Biochemist: A phenylalanine sits amid a greasy helical patch, ringed by charged residues, on our target, a bacterial polymerase nucleotidyl transferase domain-containing protein.

The target is: MSSVLQRRKAQQAELIALGRQFAERAKAALGAVTVWVYGSVARGDFNVWSDVDVLLVAARLPEDPLERFRLLIHLAPPGVEPKGYTEAEFRRFLQQRKAQVLAMLRPRILLVDDLHLEAQLSKAMDARP

Our starting 84-residue minibinder is: MLRVYKYVADDEEFERVFRSVAKEMRGEPGEPPPEEVLREAFGRFEKYLKRILEIIEGDPKLKKKYKEEKREARELLEFIKRKR

The predicted pose of the binder on its target:
């Protein structure tokens, strides 16, 4: 009885649920966070082997990029590919309207927004050069 | 022992698999893990090692700071490629 579209939505929901698990672990470990799903899962063009791309923003993260990577992969369930910015880094990227960050998050799925960054991101997306 | 392992091994069983691979790379005798465990581990190793190399190679300061980890990551990736 499920249509192809319903099966795709169910598959997407399962992948999003992995992202939510990461968000819960990140919030427990780091406190206030903002987390989005992006990439193929957010676009809807994923396949059964796709990782879930997740962007985390937190007040504090290791400054050293390799130590930051280490922290993030320990929080990630299998199949989640995490990326993280500090709140200060992310707000600066939005102020500069950094094209790489804006393109990455178009489209996106908001999972949690403790840092209240979605509105600022949306404003940056709507501003024209 | 490989300094890079702390960036790819995130639990005790995975660490044990990584150490077995490191011993094999050095030509030391040891009991290999089951084939299925190795295949899954190689997939995770390859993914994380490539990401680690991207991070290190993107910044001259990191190249100097993580010189040993960079060398080890390249050697391990080459080993994984040959075992496939």

Structural biologist: That is target F69. All structures here, and all verdicts on binding, are computed rather than measured. Each variant is compared with the parent, the best design so far, and mutations are always in the binder.

Biochemist: I55, in helix 3, packs against target P65, L66 and F69. Suppose we have I to V at position 55. Is the binder poorer?

Structural biologist: Yes, much poorer, by prediction, with no reliable pose. Valine is a carbon shorter and probably underfills this hydrophobic patch.

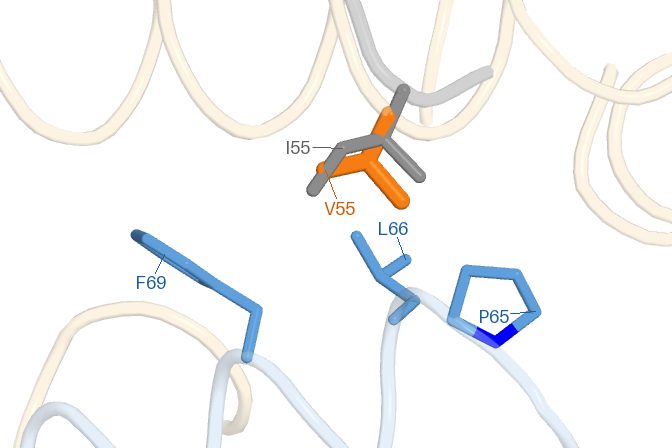
I to V at position 55, overlaid on the parent's pose by target P65, L66 and F69, with the old side chain gray, the new orange and target residues blue. The close-ups each come from a single predicted structure, whose polar contacts are dashed; a bond that most other predictions lack is treated as absent in the text.

Biochemist: K65, in helix 4, forms a salt bridge with target D64. Is K to I at position 65 bad news?

Structural biologist: Yes, very bad for predicted binding, and the docking becomes uncertain. Isoleucine cannot pair with aspartate, which may explain it.

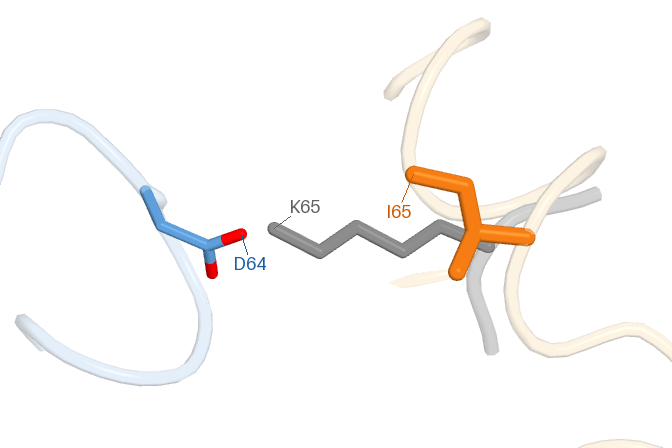
K to I at position 65, overlaid on the parent's pose by target D64.

Biochemist: L62, in helix 4, shares target P65 with I55. Is I to M at position 55, with L to E at position 62, beneficial?

Structural biologist: No, it is predicted to be detrimental, and no placement is trustworthy. Flexible methionine may fit less snugly, or glutamate may be repelled by target D64.

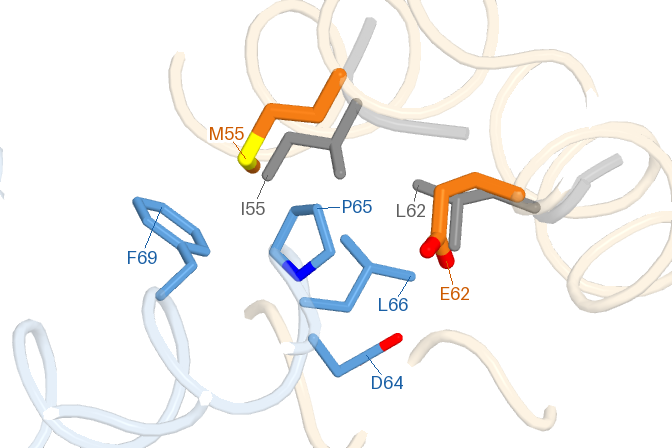
I to M at position 55 and L to E at position 62, with target D64, P65, L66 and F69.

Biochemist: In the loop after helix 1, A9 grazes target H74 and D10 rests against it. Does A to P at position 9, with D to Y at position 10, push affinity up or down?

Structural biologist: Up, sharply, in the prediction, making this the parent. P9 packs against target I73, while Y10 only brushes H74. Proline may stiffen the loop while adding hydrophobic contact, though losing the aspartate could also help.

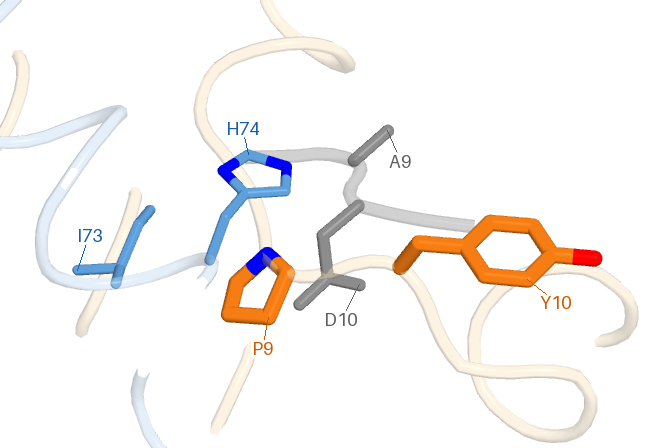
A to P at position 9 and D to Y at position 10, with target I73 and H74.

Biochemist: K6 in helix 1 lies against target R70, Y48 in helix 3 meets I73, and Y66 in helix 4 hydrogen-bonds to D64 and touches L66. Suppose we have K to S at position 6, Y to R at position 48 and Y to K at position 66. Is binding weaker?

Structural biologist: Yes, the model says weaker. S6 makes a backbone hydrogen bond to target R70, R48 still meets I73, and K66 keeps only L66. Despite new packing elsewhere, binder Y7's hydrogen bond to target E67 and binder K65's salt bridge disappear, so the polar rim seems disrupted.

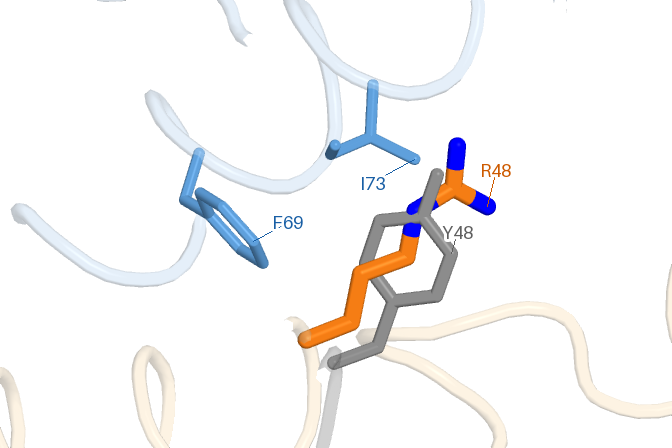
Y to R at position 48, with target F69 and I73.

Biochemist: Loop residue V8 skims target I73 and H74, Y10 skims H74, and K70 in helix 4 has no stable contact. Are V to L at position 8, Y to L at position 10 and K to E at position 70 bad news?

Structural biologist: No, good news for predicted binding, and all carry forward. L8 hydrogen-bonds through its backbone to target H74, L10 packs against that histidine, and E70 stays clear. The loop may sit better, but the credit cannot be divided.

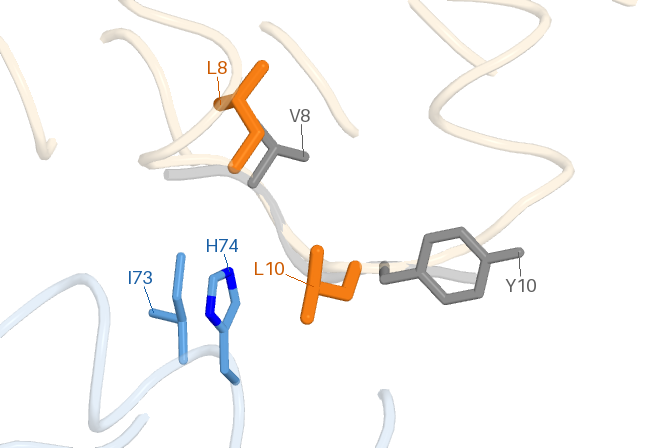
V to L at position 8 and Y to L at position 10, with target I73 and H74.

Biochemist: K6 now also makes a backbone hydrogen bond to target R70, while neighboring Y7 covers L66 and R70 and bonds to E67. Is combining K to P at position 6, Y to L at position 7 and I to V at position 55 beneficial?

Structural biologist: No, it is computed to be highly detrimental, without a credible pose. Proline may distort helix 1 and leucine lacks the hydroxyl, but the valine, already costly alone, could suffice.

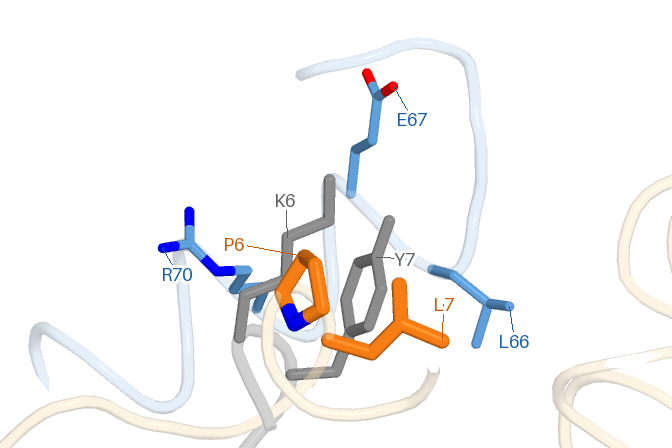
K to P at position 6 and Y to L at position 7, with target L66, E67 and R70.

Biochemist: In helix 3, R51 lies on target F69 and pairs with E81, and I56 touches L66. Which way do R to L at position 51 and I to L at position 56 push affinity?

Structural biologist: Neither way, the prediction suggests, so the parent stays. L51 keeps target F69 without the salt bridge, and L56 hardly reaches L66. That charge pair looks dispensable.

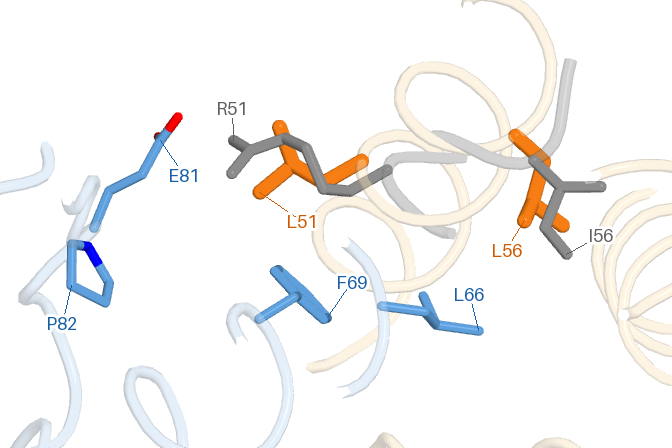
R to L at position 51 and I to L at position 56, with target L66, F69, E81 and P82.

Biochemist: E35, in helix 3, has no lasting target contact. With E to R at position 35, is the binder poorer?

Structural biologist: No, it is predicted to be better, and becomes the parent. R35 makes no steady contact either. Elsewhere, binder K6 pairs with target E67, P9 meets I73 and Y48 meets F69, while L10 leaves H74. Any effect is presumably indirect.

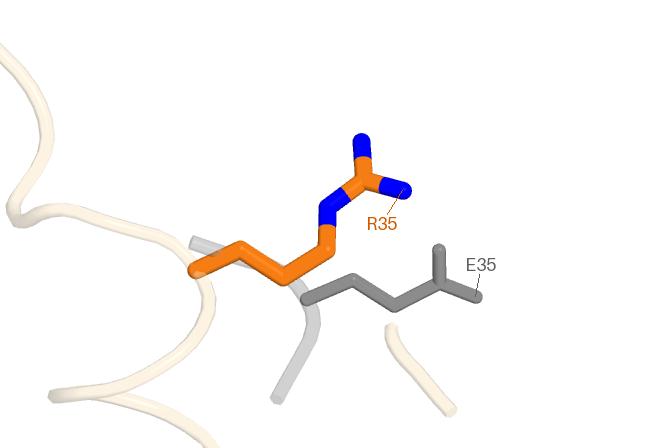
E to R at position 35, with no target residue near enough to draw.

Biochemist: Y7 bonds to target E67, Y48 covers F69 and I73, and Y66 bonds to D64. Are Y to M at position 7, Y to M at position 48 and Y to H at position 66 bad news?

Structural biologist: Yes, predicted binding falls steeply, and the pose is unresolved. Together they probably sacrifice too much ring packing and hydrogen bonding.

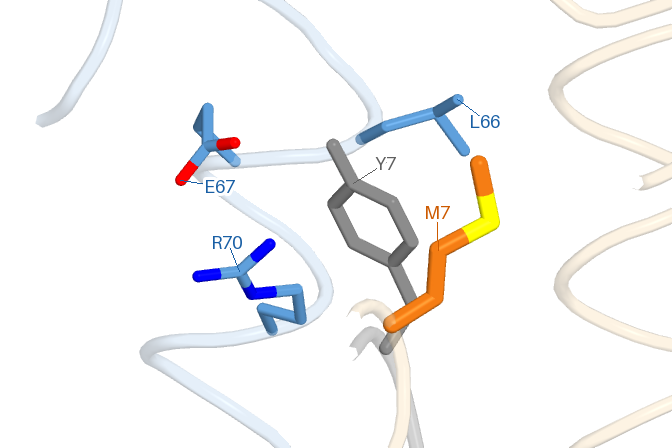
Y to M at position 7, with target L66, E67 and R70.

Biochemist: P9 rests on target I73 and H74, and R51 on F69, near the like-charged K83. Is P to E at position 9, with R to M at position 51, beneficial?

Structural biologist: No, the modelled loss is large. Yet E9 keeps its packing, pairs with target R70 and hydrogen-bonds to H74, while M51 touches F69 and E81. These contacts don't explain the drop; lost loop rigidity might.

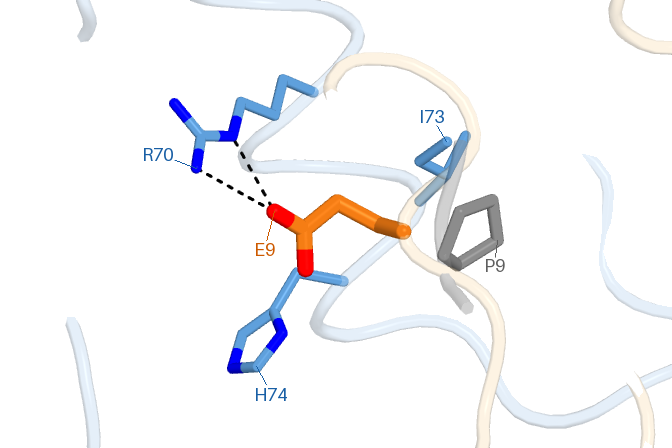
P to E at position 9, with target R70, I73 and H74.

Biochemist: M1, P33 and D59 lie in loops without steady target contacts. Do M to Q at position 1, P to F at position 33 and D to S at position 59 move affinity up or down?

Structural biologist: Neither, by prediction, and they are not kept. The replacements also stay off the target. Binder K6 loses its salt bridge and Y48 loses target F69, suggesting neither contact is essential.

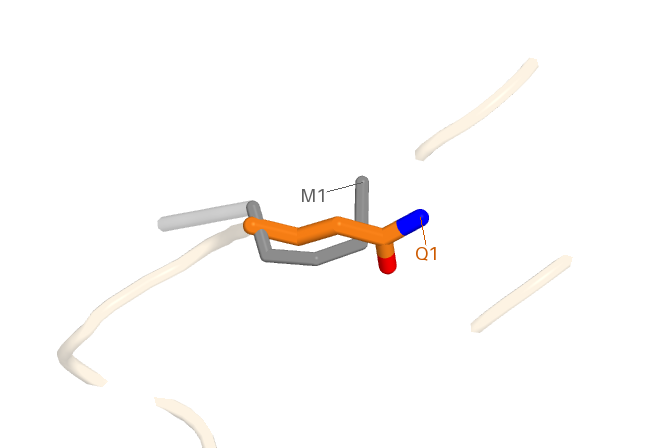
M to Q at position 1, with no target residue near enough to draw.

Biochemist: R51 and I55 both press on target F69. Suppose R to M at position 51 accompanies I to V at position 55. Is the binder poorer?

Structural biologist: Yes, far poorer in the model. M51 touches target F69 and E81, but V55 reaches only P65 and L66, and binder Y48 also slips off F69. That fits valine being too short, though methionine may contribute.

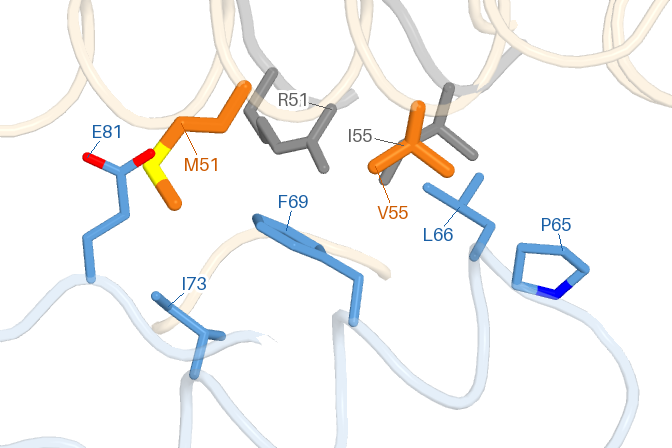
R to M at position 51 and I to V at position 55, with target P65, L66, F69, I73 and E81.

Biochemist: K47, in helix 3, pairs with target D51, while I55 and I56 share L66. Are K to R at position 47, I to F at position 55 and I to V at position 56 bad news?

Structural biologist: Yes, a heavy predicted loss. R47 keeps the bridge and F55 the same partners, but V56 scarcely reaches target L66. The binder shifts, and its I52 leaves target F69, perhaps displaced by the bulky ring.

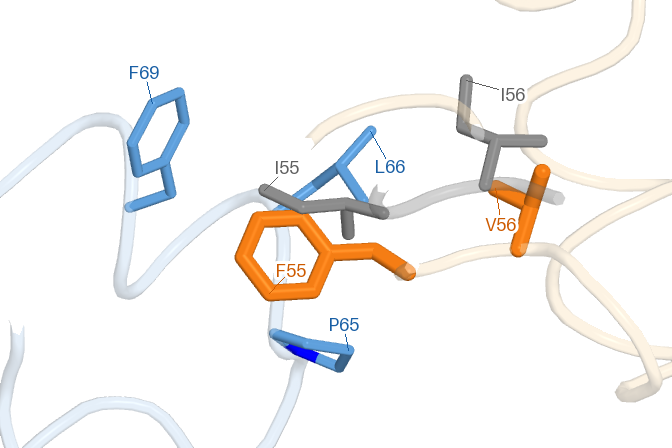
I to F at position 55 and I to V at position 56, with target P65, L66 and F69.

Biochemist: I52, also in helix 3, joins I55 on target L66 and F69. Are K to H at position 47, I to Y at position 52 and I to Y at position 55 beneficial?

Structural biologist: No, they are expected to be severely detrimental, and no dependable pose emerges. The tyrosines probably crowd the patch, and mostly neutral histidine would pair poorly with target D51.

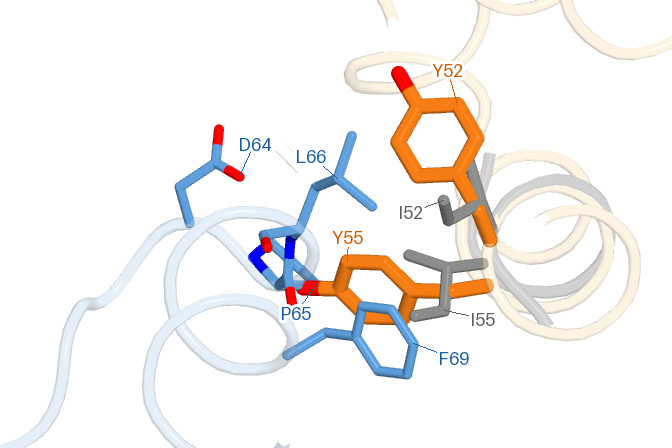
I to Y at positions 52 and 55, overlaid on the parent's pose by target D64, P65, L66 and F69.

Biochemist: P9 covers target I73 and H74, whereas E78 in helix 4 has no regular partner on the target. Where do P to T at position 9 and E to R at position 78 send affinity?

Structural biologist: Far down, as computed. Neither new residue holds a target contact, although binder L10 reaches target I73 and R51 pairs with E81. Losing proline is again the suspect, and again not isolated.

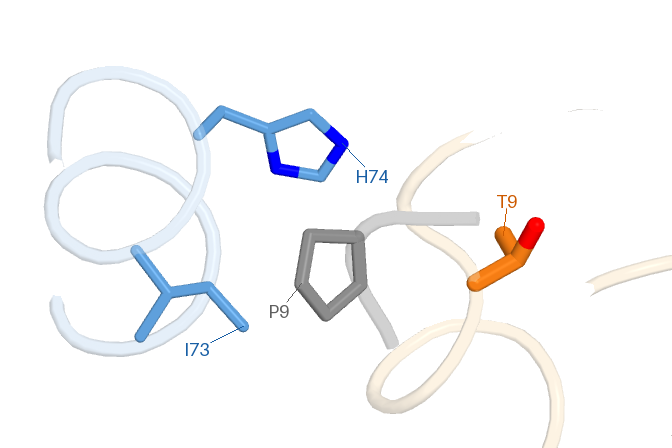
P to T at position 9, with target I73 and H74.

Biochemist: L62 touches target P65. With L to W at position 62, is the binder poorer?

Structural biologist: Yes, predicted binding weakens. W62 spreads across target E63, D64 and P65, but binder Y48 loses target I73. The larger ring may unsettle the fit.

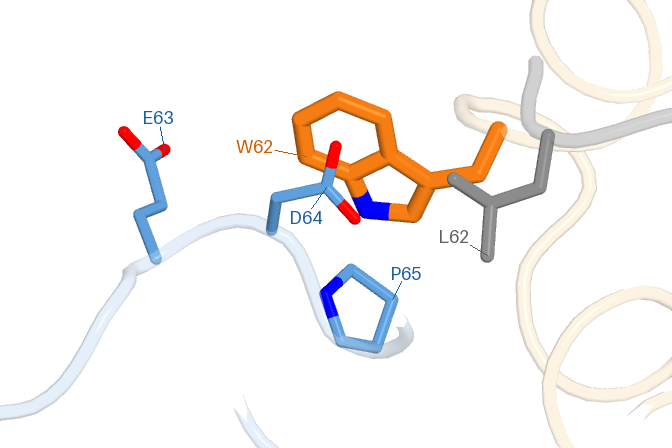
L to W at position 62, with target E63, D64 and P65.

Biochemist: Which design is best overall?

Structural biologist: The one carrying L8, P9, L10, R35 and E70, with a confidently modelled interface and predicted binding far above the start: MLRVYKYLPLDEEFERVFRSVAKEMRGEPGEPPPREVLREAFGRFEKYLKRILEIIEGDPKLKKKYKEEEREARELLEFIKRKR

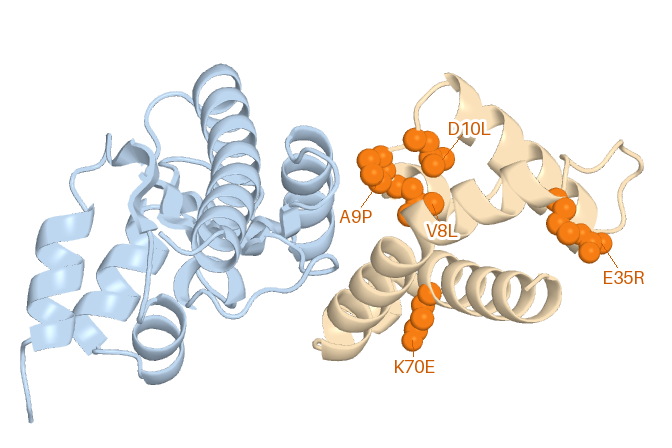
The final complex, with the target pale blue, the binder pale orange and side chains changed from the start as orange spheres.

Biochemist: What does this target want?

Structural biologist: The predictions favor close-fitting aliphatic side chains on target P65, L66 and F69: isoleucine at binder position 55, supported by I52, I56 and L62. Around them, they favor binder K65 and Y66 at target D64, K47 at D51, Y7 at E67 and R70, and Y48 and P9 at I73, though most of these were tested only in combination. Away from the interface, arginine is favored over glutamate at binder position 35. They argue against shrinking or enlarging I55, enlarging L62, stripping K65's charge, or trading P9 away, even for extra polar contacts.